A nanobody against the ribonuclease VapC from Planctomycetota

The most distinctive residue of this site is a tryptophan, exposed on a helix of the target and followed directly by a leucine and a phenylalanine. The target is ribonuclease VapC from Planctomycetota; VapC proteins are typically the toxin half of a toxin-antitoxin pair. The binder is a nanobody. Every structure here, and the direction of every change in binding, is computed; no measurement has confirmed any of it.

Target sequence: MAIVIDASATLSWLFGEDDPGEWIENHLQAGRLIAPSLWQLEVAHAVLKKERQRHLTRQQADSFLGLLDALPIEIVPPPLRTLQQIAVVARPHQLSAYDATYLDLVIRRQAELLTLDQNLRDAARRLGIPLIEKST
Starting nanobody: QVQLQESGGGLVQPGGSLRLSCAASGFINRITENRWYRQAPGEEREFVAFIQGRVDYTNYADSVKGRFTISRDNGKNTLYLQMNSLKPEDTAVYFCVAYISLFGASWGQGTQVTVSS

The two are predicted to dock like this:
């Protein structure tokens, strides 16, 4: 079963932020991770934002972008959707269009979801979508 | 496989310093990141410090920022934690961790740090 990973989980792992990063590494090694093409824009944006805020140097940011490019994540191209079809997915869960893109991929692929975003986790629970949880 | 051997723990007075070491051996060229964790009796294991294996980047728990410094000597394959201005609440078993690309994590056995007057 494929696992959809979002930017929140990816960045937590990448920057070594608290315990969720540790167990996320185990799923990276499993080789079943997929993400929508939006993921690329989101992770690049976050790295560049940290650089603009002077939390990273230019050299650090370039190195992080290189690591992200090398991750074993299959990028799934978007399906043809009208803007109204995107809104249909987003509105019932009060999700951004960006978060709705992840939920749509999970549904289309009957995947599990790996995310730290609480809104996306709540939507997944309401829909009975399997969430990757930290094991005890 | 990667094996980790920790050292440098001990008893120290408040305000004192210790330097923990974690020597790595085995297939160490695949290490992607290193961390220190700590665990006090009856407490859950707590993140302390992170160093990225491929980028010159570190991160710390708020409780130790400004007092602890993680570093690595790639020539000696050794991870360090310099602990300054130690407090009684820093008393714990400290664990080093190496994350290995595509193979998961290796943990050290832990080294006791005790801060008491």

Numbering is sequential along each chain, not an antibody scheme. The tryptophan is the target's Trp13. Around it lie the nonpolar Leu14, Phe15, Leu28, Phe64 and Leu67, with the acidic Glu22 and Glu25 close by. The starting nanobody has no pose that can be trusted, so its residues cannot yet be matched to target contacts. Each candidate is compared with the running best, which at first is this starting design.

The first candidate carries p.Val55Ile, in the second binding loop (CDR2). The mutation adds one carbon to a nonpolar side chain whose contacts are unknown. Put simply, p.Val55Ile is predicted to make this binder stick to the target less tightly. The new pose is equally uncertain, so the contacts offer no explanation. The running best stays as it is.

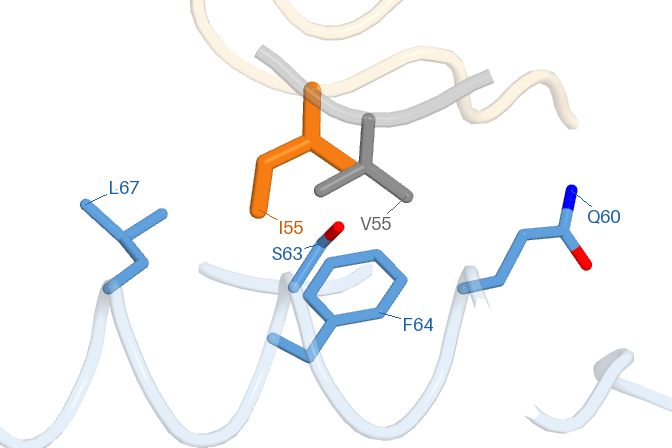
Close-up of p.Val55Ile, with the old side chain in gray, the new one in orange and the target's Gln60, Ser63, Phe64 and Leu67 in blue. Dashes in these pictures mark polar contacts in a single prediction; the discussion ignores those that don't recur across predictions.

The next candidate pairs p.Gln52Trp in CDR2 with p.Ala105Gln in the third loop (CDR3), one swap toward a large aromatic and one toward a polar side chain. Neither old residue has a known contact. The p.Gln52Trp/p.Ala105Gln variant of the binder is predicted to keep its affinity. No dependable pose emerges, and two effects could be cancelling out. The starting design remains the running best.

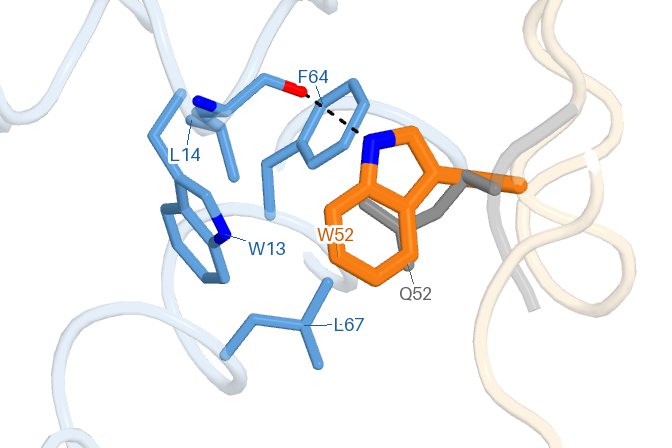
Close-up of p.Gln52Trp, with the target's Trp13, Leu14, Phe64 and Leu67.

Three neighbors in CDR3 change together in p.Leu102Ser/p.Phe103Tyr/p.Gly104Arg, making the loop more polar and adding a positive charge. What the old residues touch is unknown. Flag on p.Leu102Ser/p.Phe103Tyr/p.Gly104Arg: possible affinity loss, by prediction. The pose is still unreliable, and the three effects cannot be separated. The candidate is set aside.

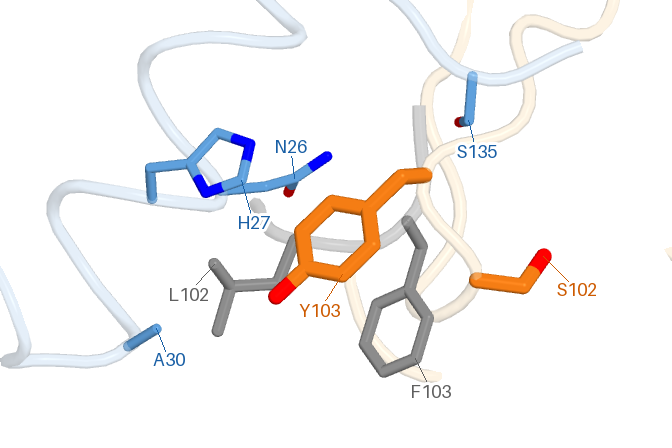
Close-up of p.Leu102Ser and p.Phe103Tyr, the old binder laid onto the new pose, near the target's Asn26, His27, Ala30 and Ser135.

Another candidate carries p.Glu33Phe in the first loop (CDR1) with p.Gln52Val and p.Tyr57Ile in CDR2, replacing a charged, a polar and an aromatic residue with nonpolar ones. The old contacts are again unknown. Probably, by the model's estimate, p.Glu33Phe/p.Gln52Val/p.Tyr57Ile leaves the binder binding the target less tightly. No contact explains why, and the starting design is kept.

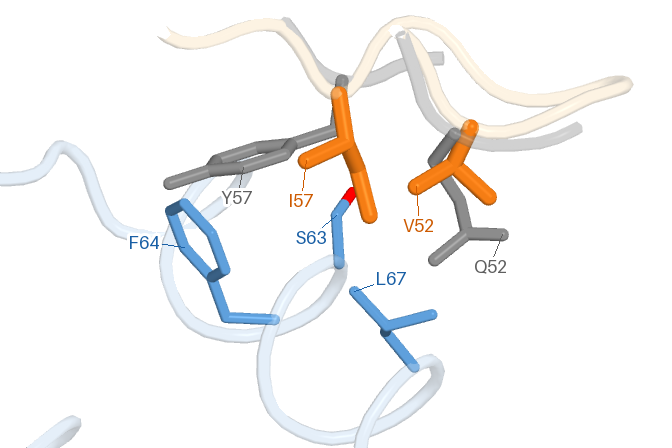
Close-up of p.Gln52Val and p.Tyr57Ile, the old binder laid onto the new pose, near the target's Ser63, Phe64 and Leu67.

Two mutations already seen apart now meet in p.Val55Ile/p.Ala105Gln, still on the starting design and still without known contacts for the old residues. p.Val55Ile/p.Ala105Gln probably impairs binding, according to the prediction. That agrees with p.Val55Ile alone on this background, though the pose remains too uncertain to say why. The running best does not change.

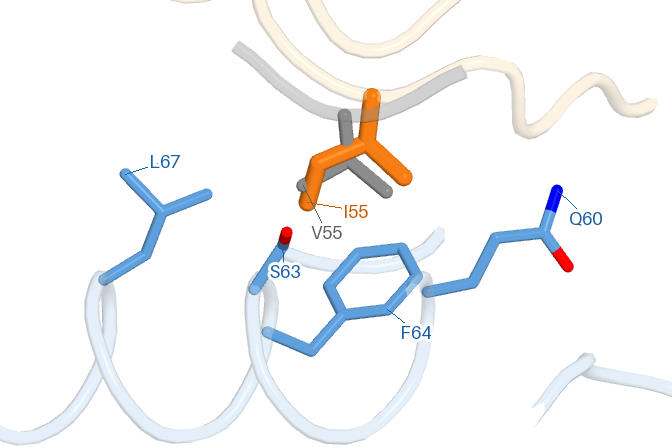
Close-up of p.Val55Ile, here combined with p.Ala105Gln, near the target's Gln60, Ser63, Phe64 and Leu67.

The next candidate combines p.Glu33Leu in CDR1 with p.Tyr99Thr and p.Leu102Asn in CDR3. The old residues have no known contacts. Computationally, the binder carrying p.Glu33Leu/p.Tyr99Thr/p.Leu102Asn bound favorably compared with the running best. In the new pose Leu33 holds no steady contact, Thr99 grazes the target's Glu22 and Asn26, and Asn102 grazes Asn26. Such thin contacts do not account for the gain. All three mutations carry forward.

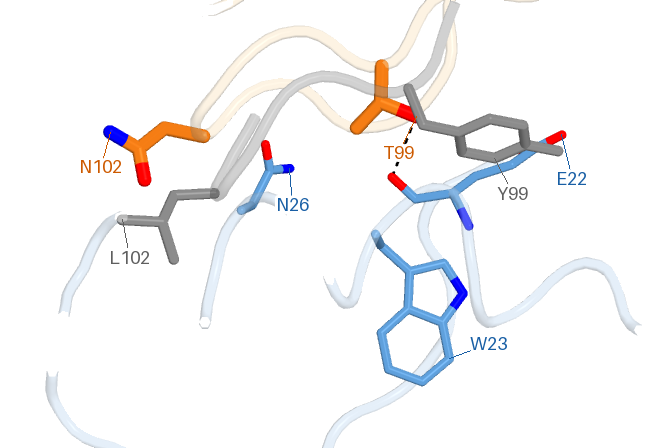
Close-up of p.Tyr99Thr and p.Leu102Asn, the old binder laid onto the new pose, near the target's Glu22, Trp23 and Asn26.

On this new background comes p.Arg30Asn/p.Ser101His/p.Gly104Asn. In the running best, Arg30 in CDR1 rests against the target's Gln29, Ser101 in CDR3 hydrogen-bonds to Asn26 through its backbone, and Gly104 only skims Asn26 and Ser135. Put simply, p.Arg30Asn/p.Ser101His/p.Gly104Asn is predicted to make this binder stick to the target less tightly. No dependable contacts remain to read. One possible reason is that the bulkier histidine disturbs the loop. The candidate is dropped.

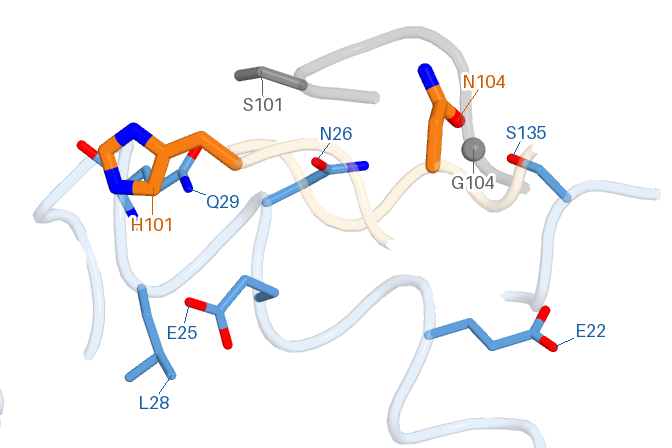
Close-up of p.Ser101His and p.Gly104Asn, the variant laid onto the earlier pose, near the target's Glu22, Glu25, Asn26, Leu28, Gln29 and Ser135.

Next is p.Arg54Ser/p.Tyr57Phe/p.Gly104Arg. Arg54 in CDR2 packs against the target's Trp13 and Leu67 and forms a salt bridge with Glu25; Tyr57 packs on Phe15, Leu56 and Phe64; Gly104 has only marginal contact with Asn26 and Ser135. The p.Arg54Ser/p.Tyr57Phe/p.Gly104Arg variant of the binder is predicted to gain affinity. The pose shifts. Ser54 touches nothing steadily, Phe57 keeps the tyrosine's contacts, and Arg104 just reaches Gln29. The binder's Thr32 and Leu33 now pack on Leu67 and Trp13, while some CDR2 contacts with Phe15, Gln60 and Ser63 disappear. Possibly the shift pays because the binder's Arg35 takes over the salt bridge to Glu25. This trio becomes part of the running best.

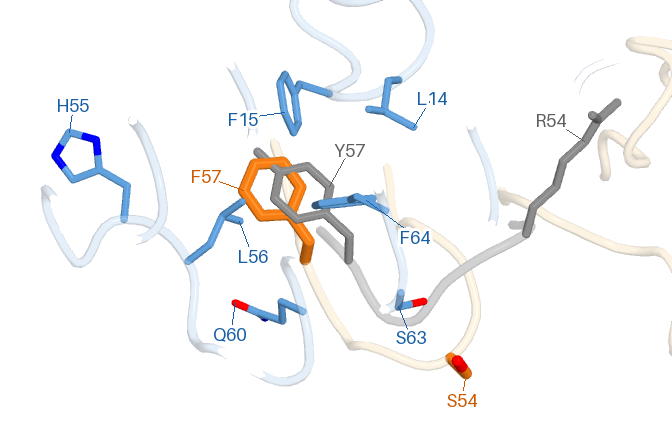
Close-up of p.Arg54Ser and p.Tyr57Phe, near the target's Leu14, Phe15, His55, Leu56, Gln60, Ser63 and Phe64.

Two CDR2 positions change in p.Gln52Phe/p.Val55Ile. The side chain of Gln52 hydrogen-bonds to the backbone of the target's Leu14 and packs on Phe64; Val55 packs on Gln60 and Phe64 and hydrogen-bonds to Gln60 through its own backbone. Flag on p.Gln52Phe/p.Val55Ile: possible affinity loss, and a large one in the prediction. The pose is no longer dependable. Phenylalanine's side chain cannot hydrogen-bond as glutamine's does, which may contribute. The running best stands.

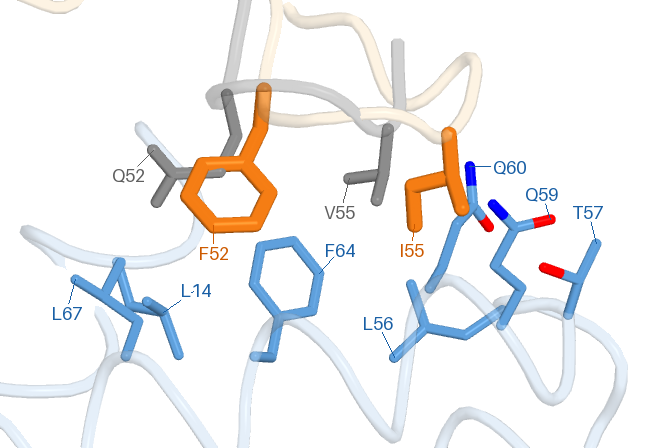
Close-up of p.Gln52Phe and p.Val55Ile, the variant laid onto the earlier pose, near the target's Leu14, Leu56, Thr57, Gln59, Gln60, Phe64 and Leu67.

Now p.Gln52Trp is tried alone, replacing the same Gln52 that bonds to Leu14's backbone and packs on Phe64. Probably, the model suggests, p.Gln52Trp leaves the binder binding the target more tightly. Trp52 keeps the hydrogen bond and packs on the target's Trp13, Leu14, Phe64 and Leu67. The likely reason is its broad aromatic surface against a nonpolar patch. The binder's Val55, Asp56 and Asn59 recover their contacts with Ser63, Gln60 and Phe15, while Thr32 and Leu33 lose theirs. The mutation is kept.

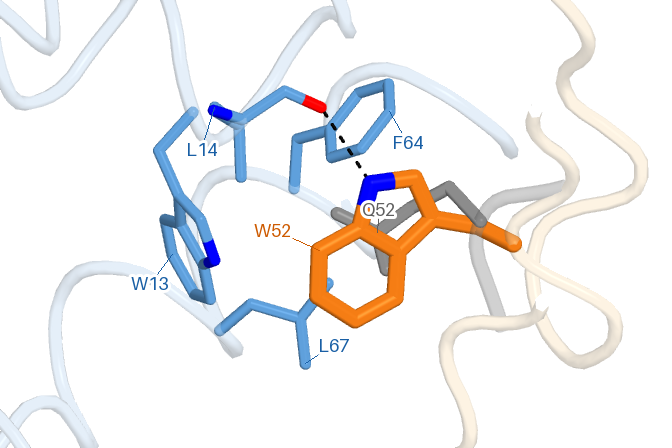
Close-up of p.Gln52Trp alone, near the target's Trp13, Leu14, Phe64 and Leu67.

The next candidate is p.Val55Ile/p.Phe57Tyr/p.Phe103Tyr. Val55 packs on the target's Gln60, Ser63 and Phe64; Phe57 on Phe15, Leu56 and Phe64; and Phe103, in CDR3, on Trp13, Leu28, Gln29, Leu71 and Pro72. p.Val55Ile/p.Phe57Tyr/p.Phe103Tyr probably improves binding, as predicted. Ile55 adds a backbone hydrogen bond to Gln60, Tyr57 keeps every contact, and Tyr103 loses only Gln29. These small differences explain little, and no single mutation can take the credit. All three carry forward.

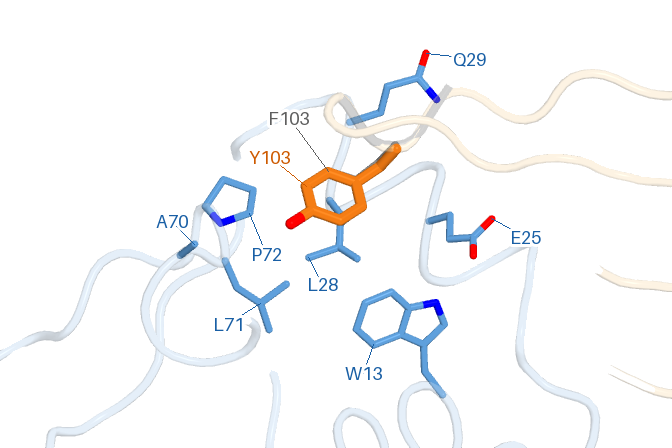
Close-up of p.Phe103Tyr, near the target's Trp13, Glu25, Leu28, Gln29, Ala70, Leu71 and Pro72.

Three aromatic positions change at once in p.Trp52Tyr/p.Tyr57Arg/p.Tyr103Asn. Trp52 covers the target's Trp13, Leu14, Phe64 and Leu67 and bonds to Leu14's backbone; Tyr57 packs on Phe15, Leu56 and Phe64; Tyr103 packs on Trp13, Leu28, Leu71 and Pro72. Computationally, the binder carrying p.Trp52Tyr/p.Tyr57Arg/p.Tyr103Asn bound very unfavorably compared with the running best. The pose is no longer reliable. A likely reason is that a charged arginine and a polar asparagine suit these nonpolar surroundings poorly. The candidate is rejected.

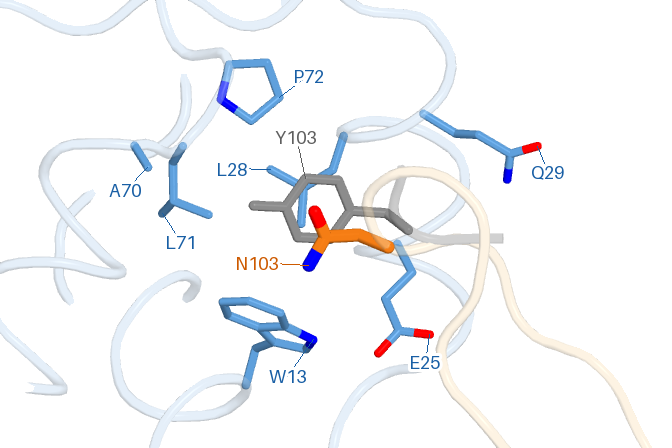
Close-up of p.Tyr103Asn, the variant laid onto the earlier pose, near the target's Trp13, Glu25, Leu28, Gln29, Ala70, Leu71 and Pro72.

CDR3 changes again in p.Ser101Asn/p.Asn102Ser/p.Ala105Arg. Ser101 has no steady contact, Asn102 brushes the target's Gln29, and Ala105 brushes Glu22 and Glu25. Put simply, p.Ser101Asn/p.Asn102Ser/p.Ala105Arg is predicted to make this binder stick to the target far less tightly. Yet Arg105 gains salt bridges with Asp19 and Glu22. Meanwhile Trp52 loses its packing on Leu14, Thr99 on Glu25 and Tyr103 on Trp13. Perhaps the new charge pairs do not repay that lost packing. The running best is unchanged.

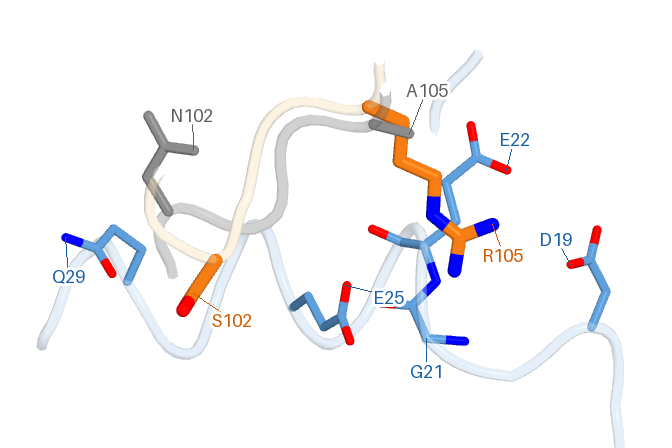
Close-up of p.Asn102Ser and p.Ala105Arg, the old binder laid onto the new pose, near the target's Asp19, Gly21, Glu22, Glu25 and Gln29.

Two adjacent positions change in p.Arg104Lys/p.Ala105Gln, where Arg104 lightly meets the target's Gln29 and Ala105 lightly meets Glu22 and Glu25. The p.Arg104Lys/p.Ala105Gln variant of the binder is predicted to gain affinity. Lys104 now packs on Gln29, as does Tyr103, and the side chain of Gln105 hydrogen-bonds to Glu25 and to the backbone of Glu22. Those added polar contacts are a plausible source of the gain, though the two mutations are not separated. Both are kept.

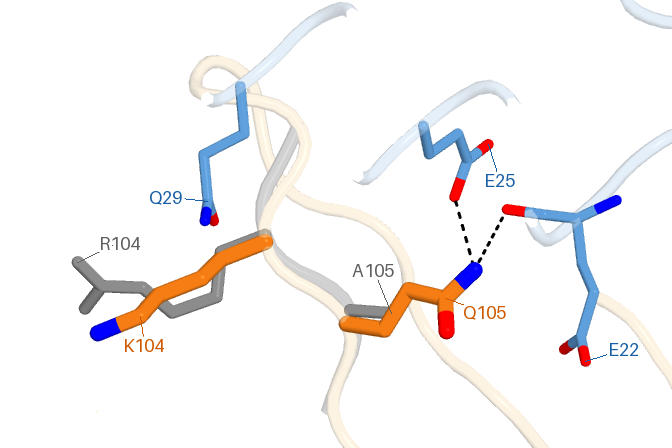
Close-up of p.Arg104Lys and p.Ala105Gln, near the target's Glu22, Glu25 and Gln29.

A single mutation, p.Arg30Ser, removes a positive charge from CDR1. In the present pose Arg30 has no steady contact with the target. Flag on p.Arg30Ser: possible no-op for affinity, by prediction. Ser30 makes no steady contact either, which fits the flat result. The running best keeps its arginine.

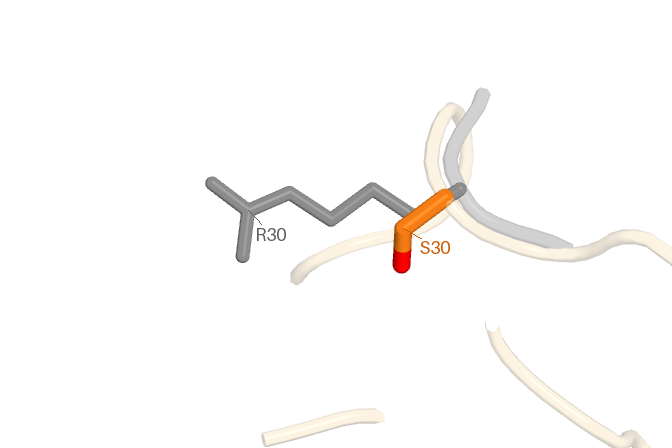
Close-up of p.Arg30Ser, with no target residue near enough to be drawn.

The next candidate is p.Tyr57Ala/p.Gln105Asn. Tyr57 packs on the target's Phe15, Leu56 and Phe64, and Gln105 hydrogen-bonds to Glu25 and to Glu22's backbone. Probably, on the computed evidence, p.Tyr57Ala/p.Gln105Asn leaves the binder binding the target much less tightly. No trustworthy contacts survive. Alanine is too small to replace the tyrosine's aromatic surface, a likely contributor, but the shorter asparagine changed with it. The running best is retained.

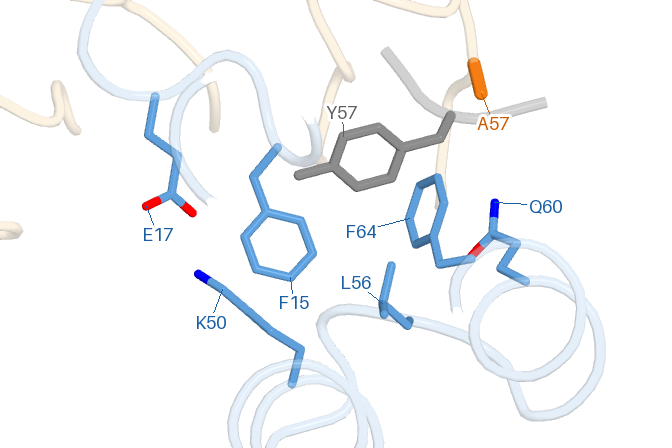
Close-up of p.Tyr57Ala, near the target's Phe15, Glu17, Lys50, Leu56, Gln60 and Phe64.

The overall best is therefore the candidate that added p.Arg104Lys/p.Ala105Gln. It is predicted to bind far better than the starting nanobody, and its modelled interface is confident.

Best design: QVQLQESGGGLVQPGGSLRLSCAASGFINRITLNRWYRQAPGEEREFVAFIWGSIDYTNYADSVKGRFTISRDNGKNTLYLQMNSLKPEDTAVYFCVATISNYKQSWGQGTQVTVSS

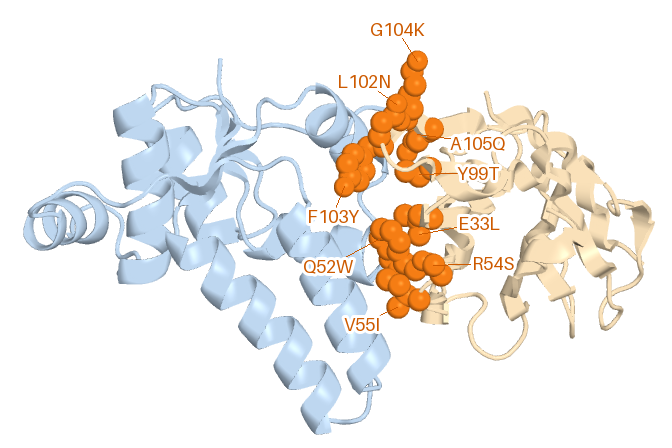
The whole complex, target in pale blue and binder in pale orange, with side chains that differ from the starting design as orange spheres.

What the predictions favor is an aromatic core with polar and charged contacts at its edge. The best-supported choice is tryptophan at binder position 52, which improves predicted binding on its own once the pose is settled, covering the target's Trp13, Phe64 and Leu67 while bonding to Leu14's backbone. Position 57 favors tyrosine or phenylalanine against Phe15, Leu56 and Phe64; isoleucine, arginine and alanine all appear in losing combinations. Position 103 likewise favors an aromatic against Trp13, Leu28, Leu71 and Pro72.

At the acidic edge, the binder's Arg35 pairs with Glu25 and Arg45 with Glu22, while Gln105 and Thr99 add hydrogen bonds. More positive charge is not automatically better: arginine at 105 comes with a large predicted loss, though two other mutations accompany it. Lysine at 104 suits Gln29 in the best design, but its own share of the gain is unknown.

Isoleucine at 55 depends on its background. It loses alone on the starting design, yet belongs to a winning trio later. Position 30 tolerates serine and offers little to gain in the present pose. The combinations to avoid are those that strip aromatics from 57 or 103, or that buy new charge pairs at the expense of packing around Trp13.